# Substitutions in a minibinder against a phage-type beta-lactam repressor

The target was the protein annotated as Transcriptional regulator, beta-lactams repressor Phage-type.

Target sequence: MLNKKLPDSEFKIMKYIWNTGYKTVISKDVADEMEKIYKWKQTTTLTLLLRLTKRGFLASQKIGKHTHYTILIKEKEYLKSETKKLFGGLHNNPLSQLISKLHDKEEVSIDKIDALEKWLRSLQEDEE

Starting minibinder: QSADEEFEKIVELFDSGDFSEVASQLRRMLRSIEASDLSPEVKELAREGLELMIELVEEIKAAQ

Modelled complex:
Amino acid sequence: MLNKKLPDSEFKIMKYIWNTGYKTVISKDVADEMEKIYKWKQTTTLTLLLRLTKRGFLASQKIGKHTHYTILIKEKEYLKSETKKLFGGLHNNPLSQLISKLHDKEEVSIDKIDALEKWLRSLQEDEE
Amino acid sequence: QSADEEFEKIVELFDSGDFSEVASQLRRMLRSIEASDLSPEVKELAREGLELMIELVEEIKAAQ
């Protein structure tokens, strides 16, 4: 689960939820929006919300008539985790070695090497 | 093949001075990512890093 990217339909739901700016959303609101945008039946959306809960992206709680979903994995955390998988592990990271070697070359643009180092730090900060 | 193994190979090429092959391997990785079913946001973040690396290697290569 944690080592696989989200299927496209589950990612679409999470993208909407992340973009609301709220920590918690109501199942009806999500289903209404998915029907508006993608023409999905309510039952399709409810099934996908259950899958997202089982994957650990959401926590569910029934409050009155409606199920509420709380975000457990923030968008930046997910995107950085998926991107980081493309560039290697936590220790003895050859990518950071390459970037250090690029930094040591006199021929390189200072602005570009600074941008590259900032980019690397943005991926590594989520590990803490 | 893990990403660590790919970058270990690239570091070895860099150390040997084969900057043309370093750039070629980085471009191959970028093309693979672009062709994948990763989300557009993941592709964009990955592209930012790879393009900067490629440009820097090309600057080093051009100075040879």
């Amino acid at each position: 689960m944690l080592n696989k990217k989200l299927p496209d339909s589950e990612f679409k739901i999470m993208k909407y939820i992340w973009n609301t700016g709220y920590k918690t959303v109501i199942s009806k609101d999500v289903a209404d929006e998915m029907e508006k945008i993608y023409k999905w039946k309510q039952t399709t959306t409810l099934t996908l919300l259950l899958r997202l809960t089982k994957r650990g992206f959401l926590a569910s709680q029934k409050i009155g008539k409606h199920t509420h979903y709380t975000i457990l994995i923030k968008e930046k955390e997910y995107l950085k985790s998926e991107t980081k998988k493309l560039f290697g592990g936590l220790h003895n990271n050859p990518l950071s070695q390459l970037i250090s070697k690029l930094h040591d070359k006199e021929e390189v643009s200072i602005d570009k090497i600074d941008a590259l180092e900032k980019w690397l730090r943005s991926l590594q900060e989520d590990e803490e | 093949q893990s990403a660590d193994e790919e970058f270990e190979k690239i570091v070895e090429l860099f150390d040997s001075g084969d900057f043309s092959e370093v750039a070629s391997q980085l471009r191959r990785m970028l093309r693979s990512i672009e062709a994948s079913d990763l989300s557009p946001e993941v592709k964009e973040l990955a592209r930012e890093g790879l393009e900067l690396m490629i440009e820097l290697v090309e600057e080093i290569k051009a100075a040879q």

All structures and changes in binding described here were predicted by computation, not measured.

## L to F at position 38, E to K at position 48

The binder's loop residue L38 rested against target L86, and E48, in helix 3, against target W119. Built from the starting sequence, this candidate was predicted to bind neither more nor less strongly. Both new residues kept the same partners, and the substitutions were set aside.

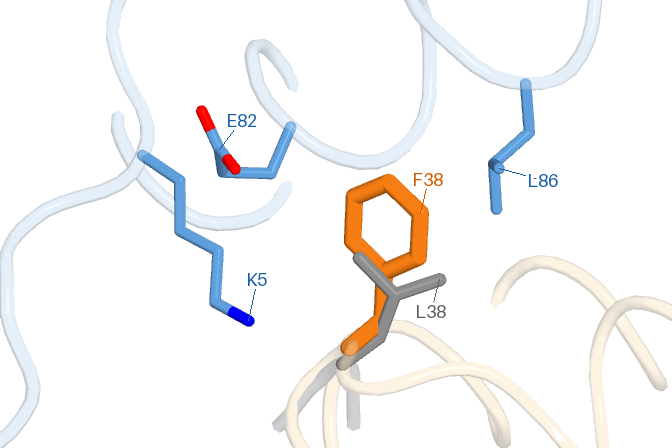
L to F at position 38 near target K5, E82 and L86, with the old side chain gray, the new one orange and target residues blue. In every panel, a dashed line is a polar contact in that particular model; the discussion ignores those that don't recur across predictions.

## F to R at position 7, V to L at position 11, M to W at position 53

In binder helix 1, F7 lay against target F87, P94, L95 and L98, and V11 against L98 and K101. In helix 3, M53 met target L95, L116 and W119. Predicted affinity fell far below that of the parent sequence, the best design so far.

R7 lost target L95 and L98, L11 traded K101 for Q97, and W53 traded W119 for L98. Binder A3, D4 and E8 also lost contacts. Placing a charge on a hydrophobic surface was a plausible cause, although the larger residues at 11 and 53 may have contributed.

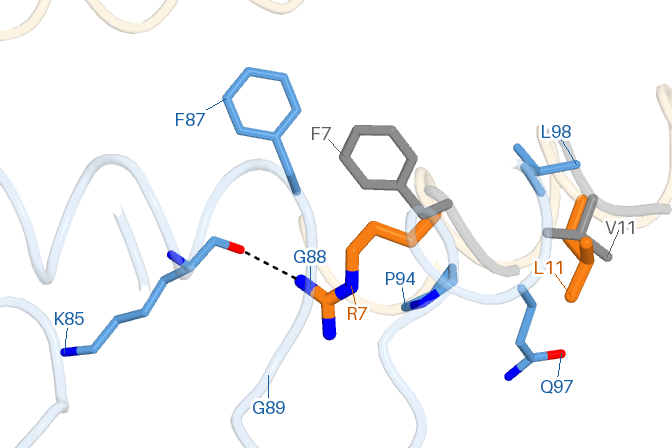
F to R at position 7 and V to L at position 11 near target F87, P94 and L98, with the old binder superposed on the new pose.

## F to Q at position 19, D to E at position 37, E to M at position 41

Binder F19, in helix 2, grazed target K105. Loop residue D37 formed a salt bridge with target K5, and E41, in helix 3, formed one with K15 while touching L79 and lying near the like-charged E75. The substitutions were expected to leave the complex as stable as before.

Q19 and E37 made no lasting contact, and M41 kept only target L79. The salt bridges apparently mattered little, or relief of repulsion offset their loss. The parent sequence stayed.

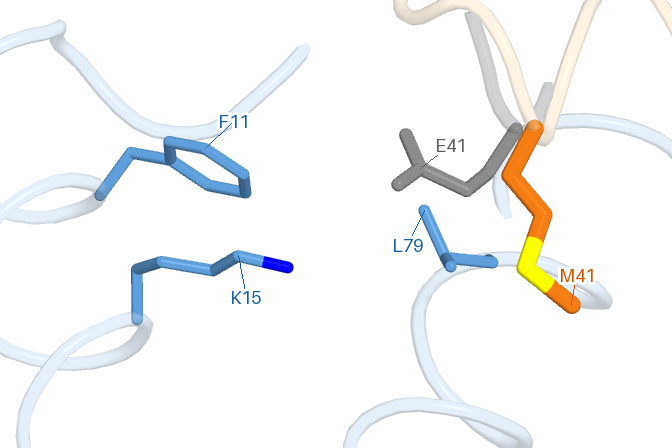
E to M at position 41 beside target F11, K15 and L79.

## I to K at position 33, A to L at position 46, E to A at position 59

Binder I33, in helix 2, touched target L86. In helix 3, A46 touched target F87, while E59 hydrogen-bonded to the S109 backbone and paired with K112. The variant was modelled as no stronger or weaker a binder than the parent sequence, which was retained.

L46 reached target L86 as well as F87, but K33 only brushed L86, and A59 gave up both polar interactions. Gains and losses may have cancelled.

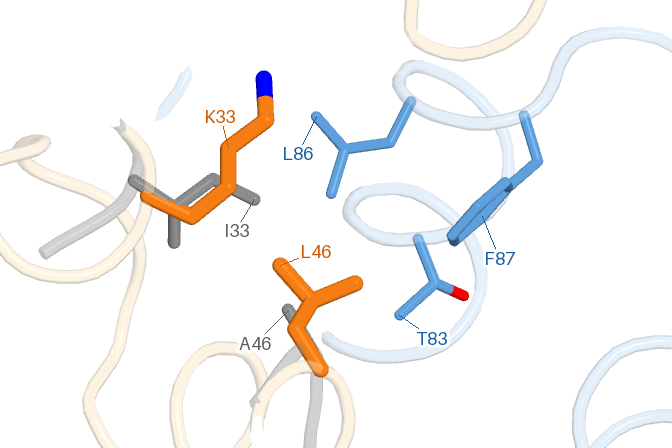
A to L at position 46 and I to K at position 33 near target T83, L86 and F87.

## D to N at position 37, L to I at position 56, I to V at position 60

Binder D37 paired with target K5. Late in helix 3, L56 nestled among target L102, V108, K112, I113 and L116, and I60 met K105 and V108. Computed affinity did not depart from that of the parent sequence.

N37 replaced the salt bridge with a backbone hydrogen bond, I56 kept every partner, and V60 lost target V108. These conservative substitutions seemed tolerated but were not adopted.

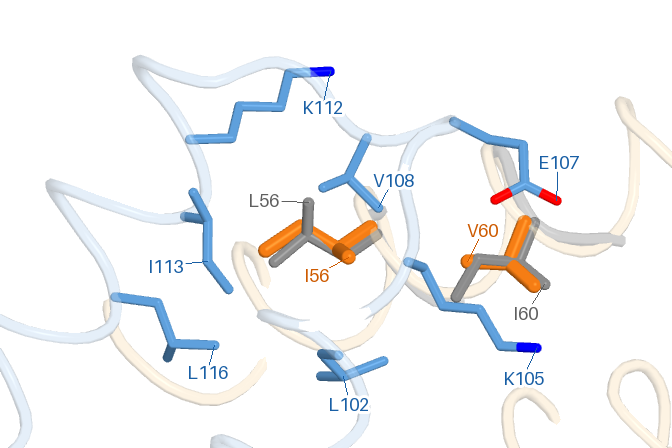
L to I at position 56 and I to V at position 60 among target L102, K105, V108, I113 and L116.

## D to Q at position 37, V to Q at position 42, L to Y at position 52

Besides the bridge from binder D37 to target K5, this candidate altered helix 3, where V42 touched target L79, E82 and T83, and L52 touched K112, A115 and L116. No change in the strength of the complex was expected, and the parent sequence stood.

Q37 lay against target K5, F11 and Y78, hydrogen-bonding to Y78 and the L6 backbone. However, Q42 made only glancing contacts and Y52 lost target K112, perhaps offsetting any benefit.

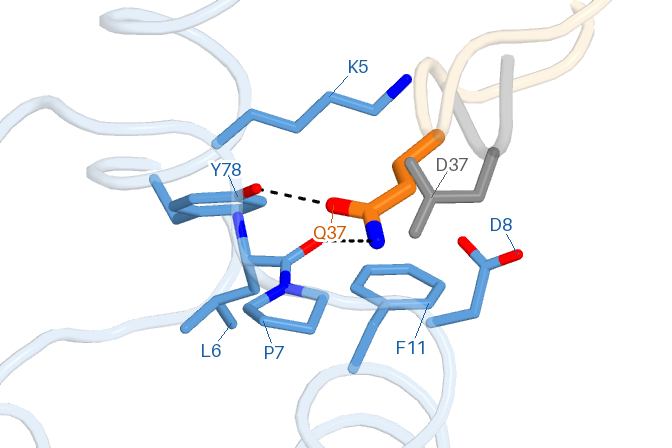
D to Q at position 37 near target K5, L6, F11 and Y78, with the old binder superposed on the new pose.

## V to I at position 42

Binder V42 faced target L79, E82 and T83. The variant was predicted to match the parent sequence in binding and was not kept. I42 held target L79 and E82 but lost T83, so the extra methyl group apparently added nothing useful.

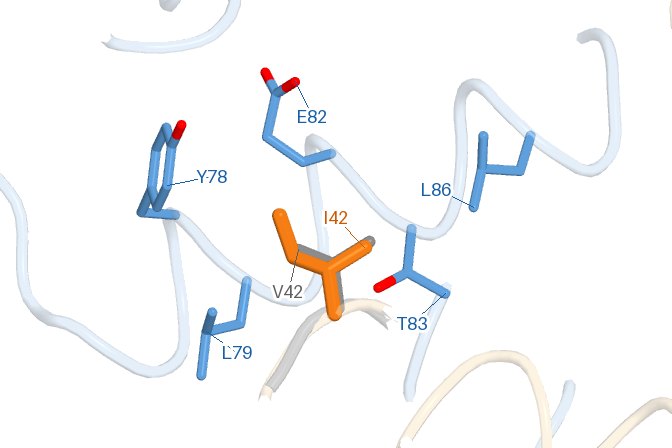
V to I at position 42 beside target L79, E82 and T83.

## F to W at position 19

Binder F19 made only marginal contact with target K105. Predicted affinity stayed level, leaving the parent sequence in place. W19 settled against that lysine, while binder D15 lost its nonpolar contact with target K101. A larger ring alone seemed to offer little.

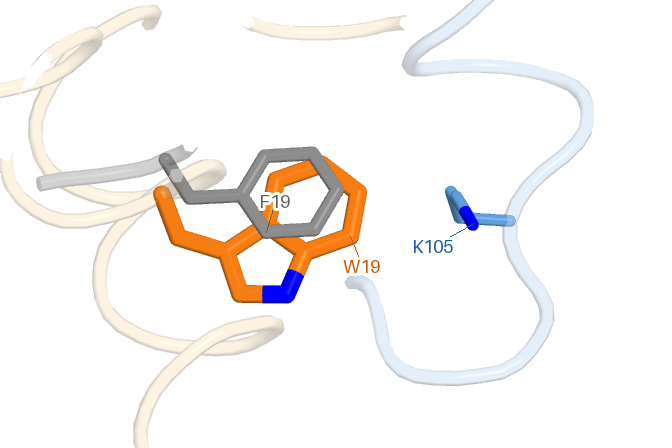
F to W at position 19 beside target K105.

## M to L at position 53, E to D at position 59

Binder M53 touched target L95, L116 and W119, and E59 engaged S109 and K112. The pair was expected neither to strengthen nor to weaken the complex, and was not carried forward.

L53 exchanged target W119 for L98, remaining in hydrophobic surroundings. The shorter D59 kept the bridge to target K112 but lost the hydrogen bond, and binder L52 and E55 lost contact with K112.

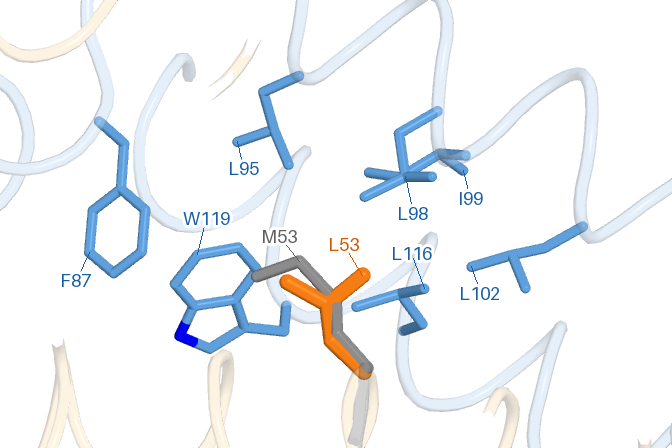
M to L at position 53 among target L95, L98, L116 and W119.

## Q to K at position 64

The binder's last residue, Q64, skimmed target E107. The variant was computed to bind about as well as the parent sequence, which remained. K64 formed no stable contact despite the nearby opposite charge, perhaps because the chain end was mobile.

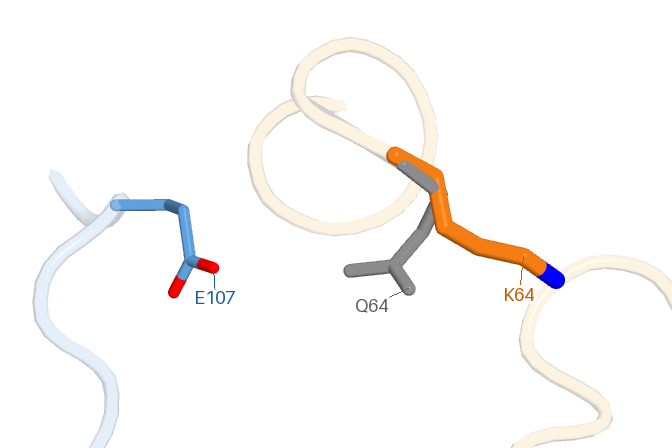
Q to K at position 64 near target E107.

## A to V at position 3, A to E at position 46

Binder A3, in helix 1, and A46 both touched target F87. Modelled affinity was essentially unchanged, and neither substitution was retained. V3 added target L86, and E46 added T83 and L86. There seemed to be room for larger side chains, but no net reward for filling it this way.

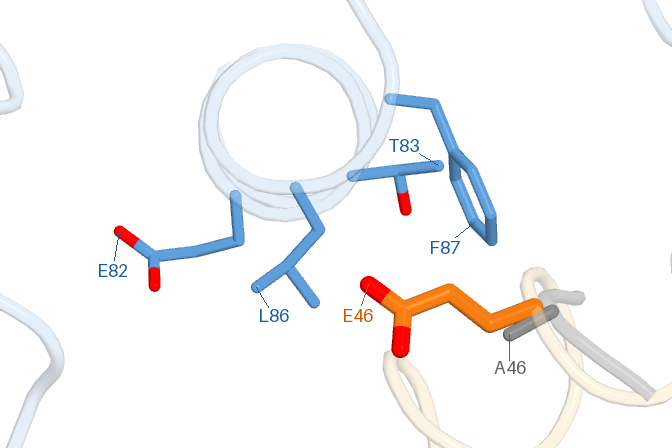
A to E at position 46 near target T83, L86 and F87.

## E to S at position 59, Q to N at position 64

Binder E59 bonded to target S109 and K112, while Q64 lay at the fringe of E107. The substitutions were expected to leave binding unchanged, so the parent sequence continued. Both shorter residues merely grazed target E107, again suggesting that the salt bridge from position 59 was dispensable.

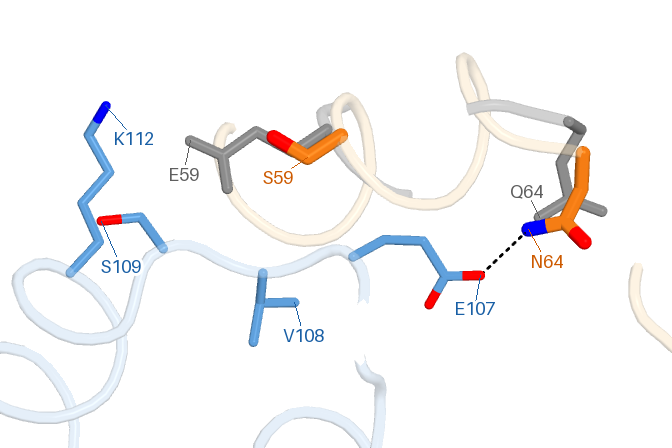
E to S at position 59 and Q to N at position 64 near target E107, S109 and K112.

## F to Y at position 19, S to H at position 39, E to Q at position 59

Binder F19 brushed target K105, loop residue S39 touched F11, and E59 engaged S109 and K112. This variant was predicted to be the stronger binder and became the parent sequence.

Y19 hydrogen-bonded to target K105. H39 lay against target F11 and Y78 and hydrogen-bonded to Y78 and the L6 backbone. Q59 gave up the salt bridge but bonded to both the backbone and side chain of target S109. The added hydrogen bonds and ring contacts probably helped, though no substitution was tested alone.

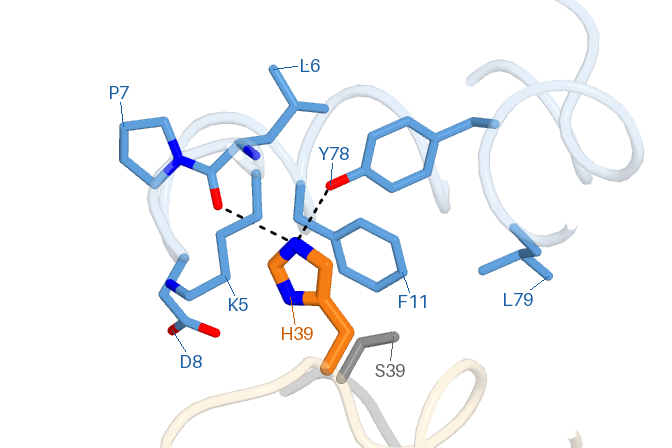
S to H at position 39 near target L6, F11 and Y78.

## I to L at position 60

Binder I60 met target K105 and V108. Predicted affinity showed no departure from the new parent sequence, so I60 stayed. L60 also reached target E107, while binder D37 and L52 lost nonpolar contacts. As with valine, the site seemed indifferent to the exact aliphatic shape.

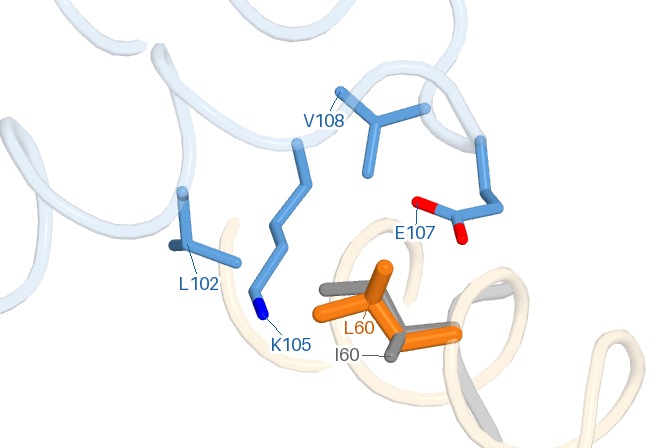
I to L at position 60 near target K105, E107 and V108.

## E to L at position 48

In the parent sequence, binder E48 now made only slight contact with target W119. The substitution was expected to leave the complex unchanged and was dropped. L48 sat more firmly against the ring, but the earlier tolerance of lysine also suggested an undemanding position.

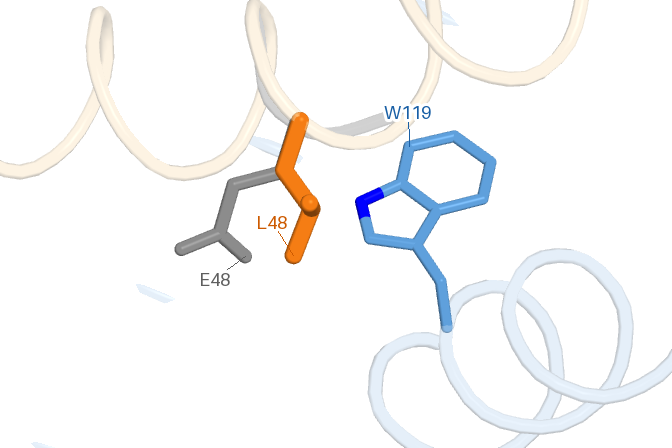
E to L at position 48 beside target W119.

## L to E at position 38

Binder L38 rested on target L86 from the loop before helix 3. The variant was modelled as the stronger binder and replaced the parent sequence.

E38 still touched target L86 but lay near the like-charged E82, which would ordinarily be unfavorable. The gain belonged to this substitution alone, yet the contacts did not explain it.

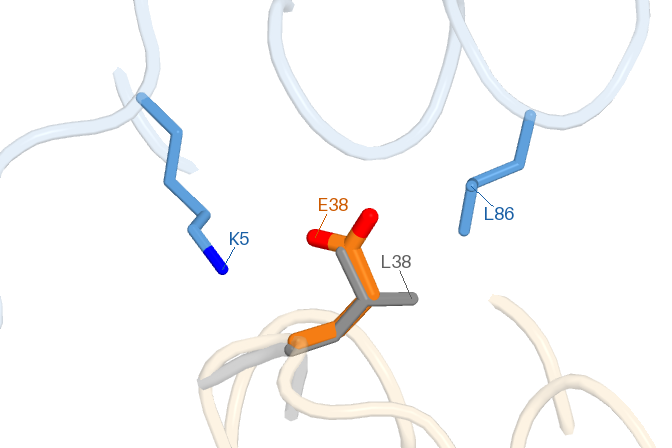
L to E at position 38 near target K5 and L86.

## Q to L at position 1, A to F at position 3, D to E at position 4

Binder Q1 had no regular partner, A3 touched target F87, and D4 touched P94 and hydrogen-bonded to the G89 backbone. Computed affinity declined, and the parent sequence was kept.

L1 remained unengaged and F3 added target L86, but binder E38 lost that same leucine. The longer E4 lost the hydrogen bond. Either that loss or crowding by the new ring could have been responsible.

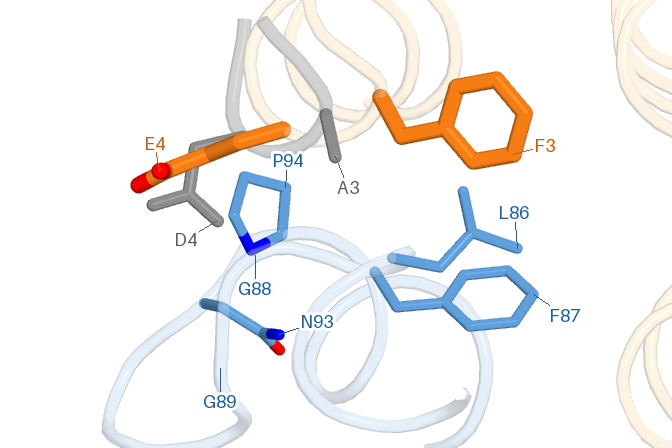
D to E at position 4 and A to F at position 3 near target L86, F87, G89 and P94.

## F to M at position 7, L to I at position 45

Binder F7 lay against target F87, P94, L95 and L98. L45, in helix 3, touched target T83 and made a backbone hydrogen bond to W119. The substitutions were expected to strengthen the complex, and both entered the parent sequence.

M7 kept all its partners except target L98, and I45 added L79. Binder V11 gained target P94, and binder M29 gained F87. Flexible and, unlike arginine, nonpolar, methionine may have let its neighbors settle closer, but its share could not be separated from that of I45.

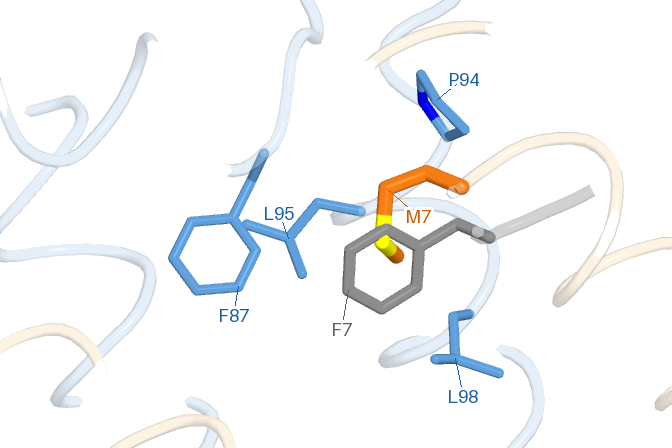
F to M at position 7 among target F87, P94, L95 and L98.

## A to F at position 3, E to D at position 38, I to V at position 45

Binder A3 touched target F87, E38 touched L86, and I45 met L79 and T83. The variant was predicted to be a much weaker binder and was rejected.

F3 stayed on target F87, but the shorter D38 only grazed K5 and L86, and V45 lost L79. Binder M7 exchanged target F87 for L98, and D4 lost its hold on G88 and G89. F3 had now accompanied two predicted declines, both without the G89 hydrogen bond, suggesting that bulk here disturbed helix 1. The shortened side chains may have deepened the loss.

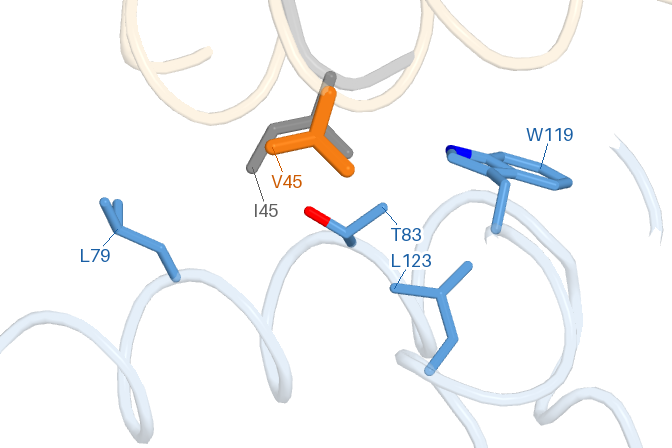
I to V at position 45 near target L79, T83 and W119.

## The resulting design

The best design carried M7, Y19, E38, H39, I45 and Q59. It was predicted to bind far better than the starting sequence, with a confidently modelled interface.

Final sequence: QSADEEMEKIVELFDSGDYSEVASQLRRMLRSIEASDEHPEVKEIAREGLELMIELVEQIKAAQ

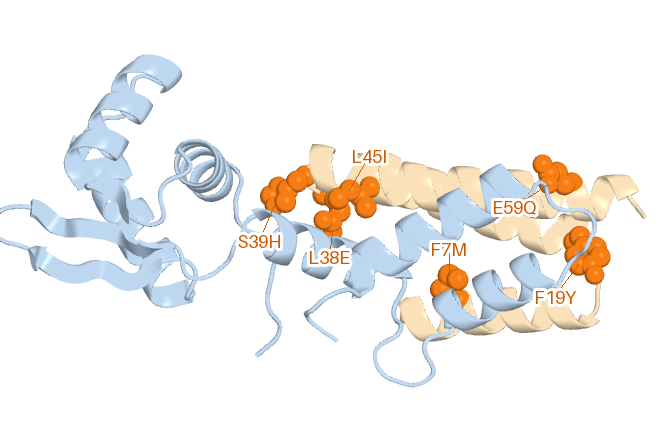
The final complex, with the target pale blue, the binder pale orange and side chains that differ from the start as orange spheres.

## What the predictions favor for this target

The predictions favored hydrophobic coverage from binder helices 1 and 3. Binder M7, I10, V11 and F14 covered target F87, P94, L95, L98 and L102, while L52, M53 and L56 covered the region around L116 and W119. Methionine suited position 7, together with isoleucine at 45 against target L79 and T83.

At the edges, they favored the combination of Y19, H39 and Q59, hydrogen-bonding to target K105, Y78 and S109 respectively. Glutamate was preferred at binder position 38, for unclear reasons. Positions 42, 48, 60 and 64 tolerated the alternatives tried, and the salt bridges from 37, 41 and 59 appeared dispensable.

The predictions argued for a small residue at binder position 3 and for preserving the hydrogen bond from D4 to target G89. They argued against arginine at 7 combined with added bulk at 11 and 53, and against phenylalanine at 3, particularly alongside shorter residues at 38 and 45. Each of these cautions rested on substitutions made in groups.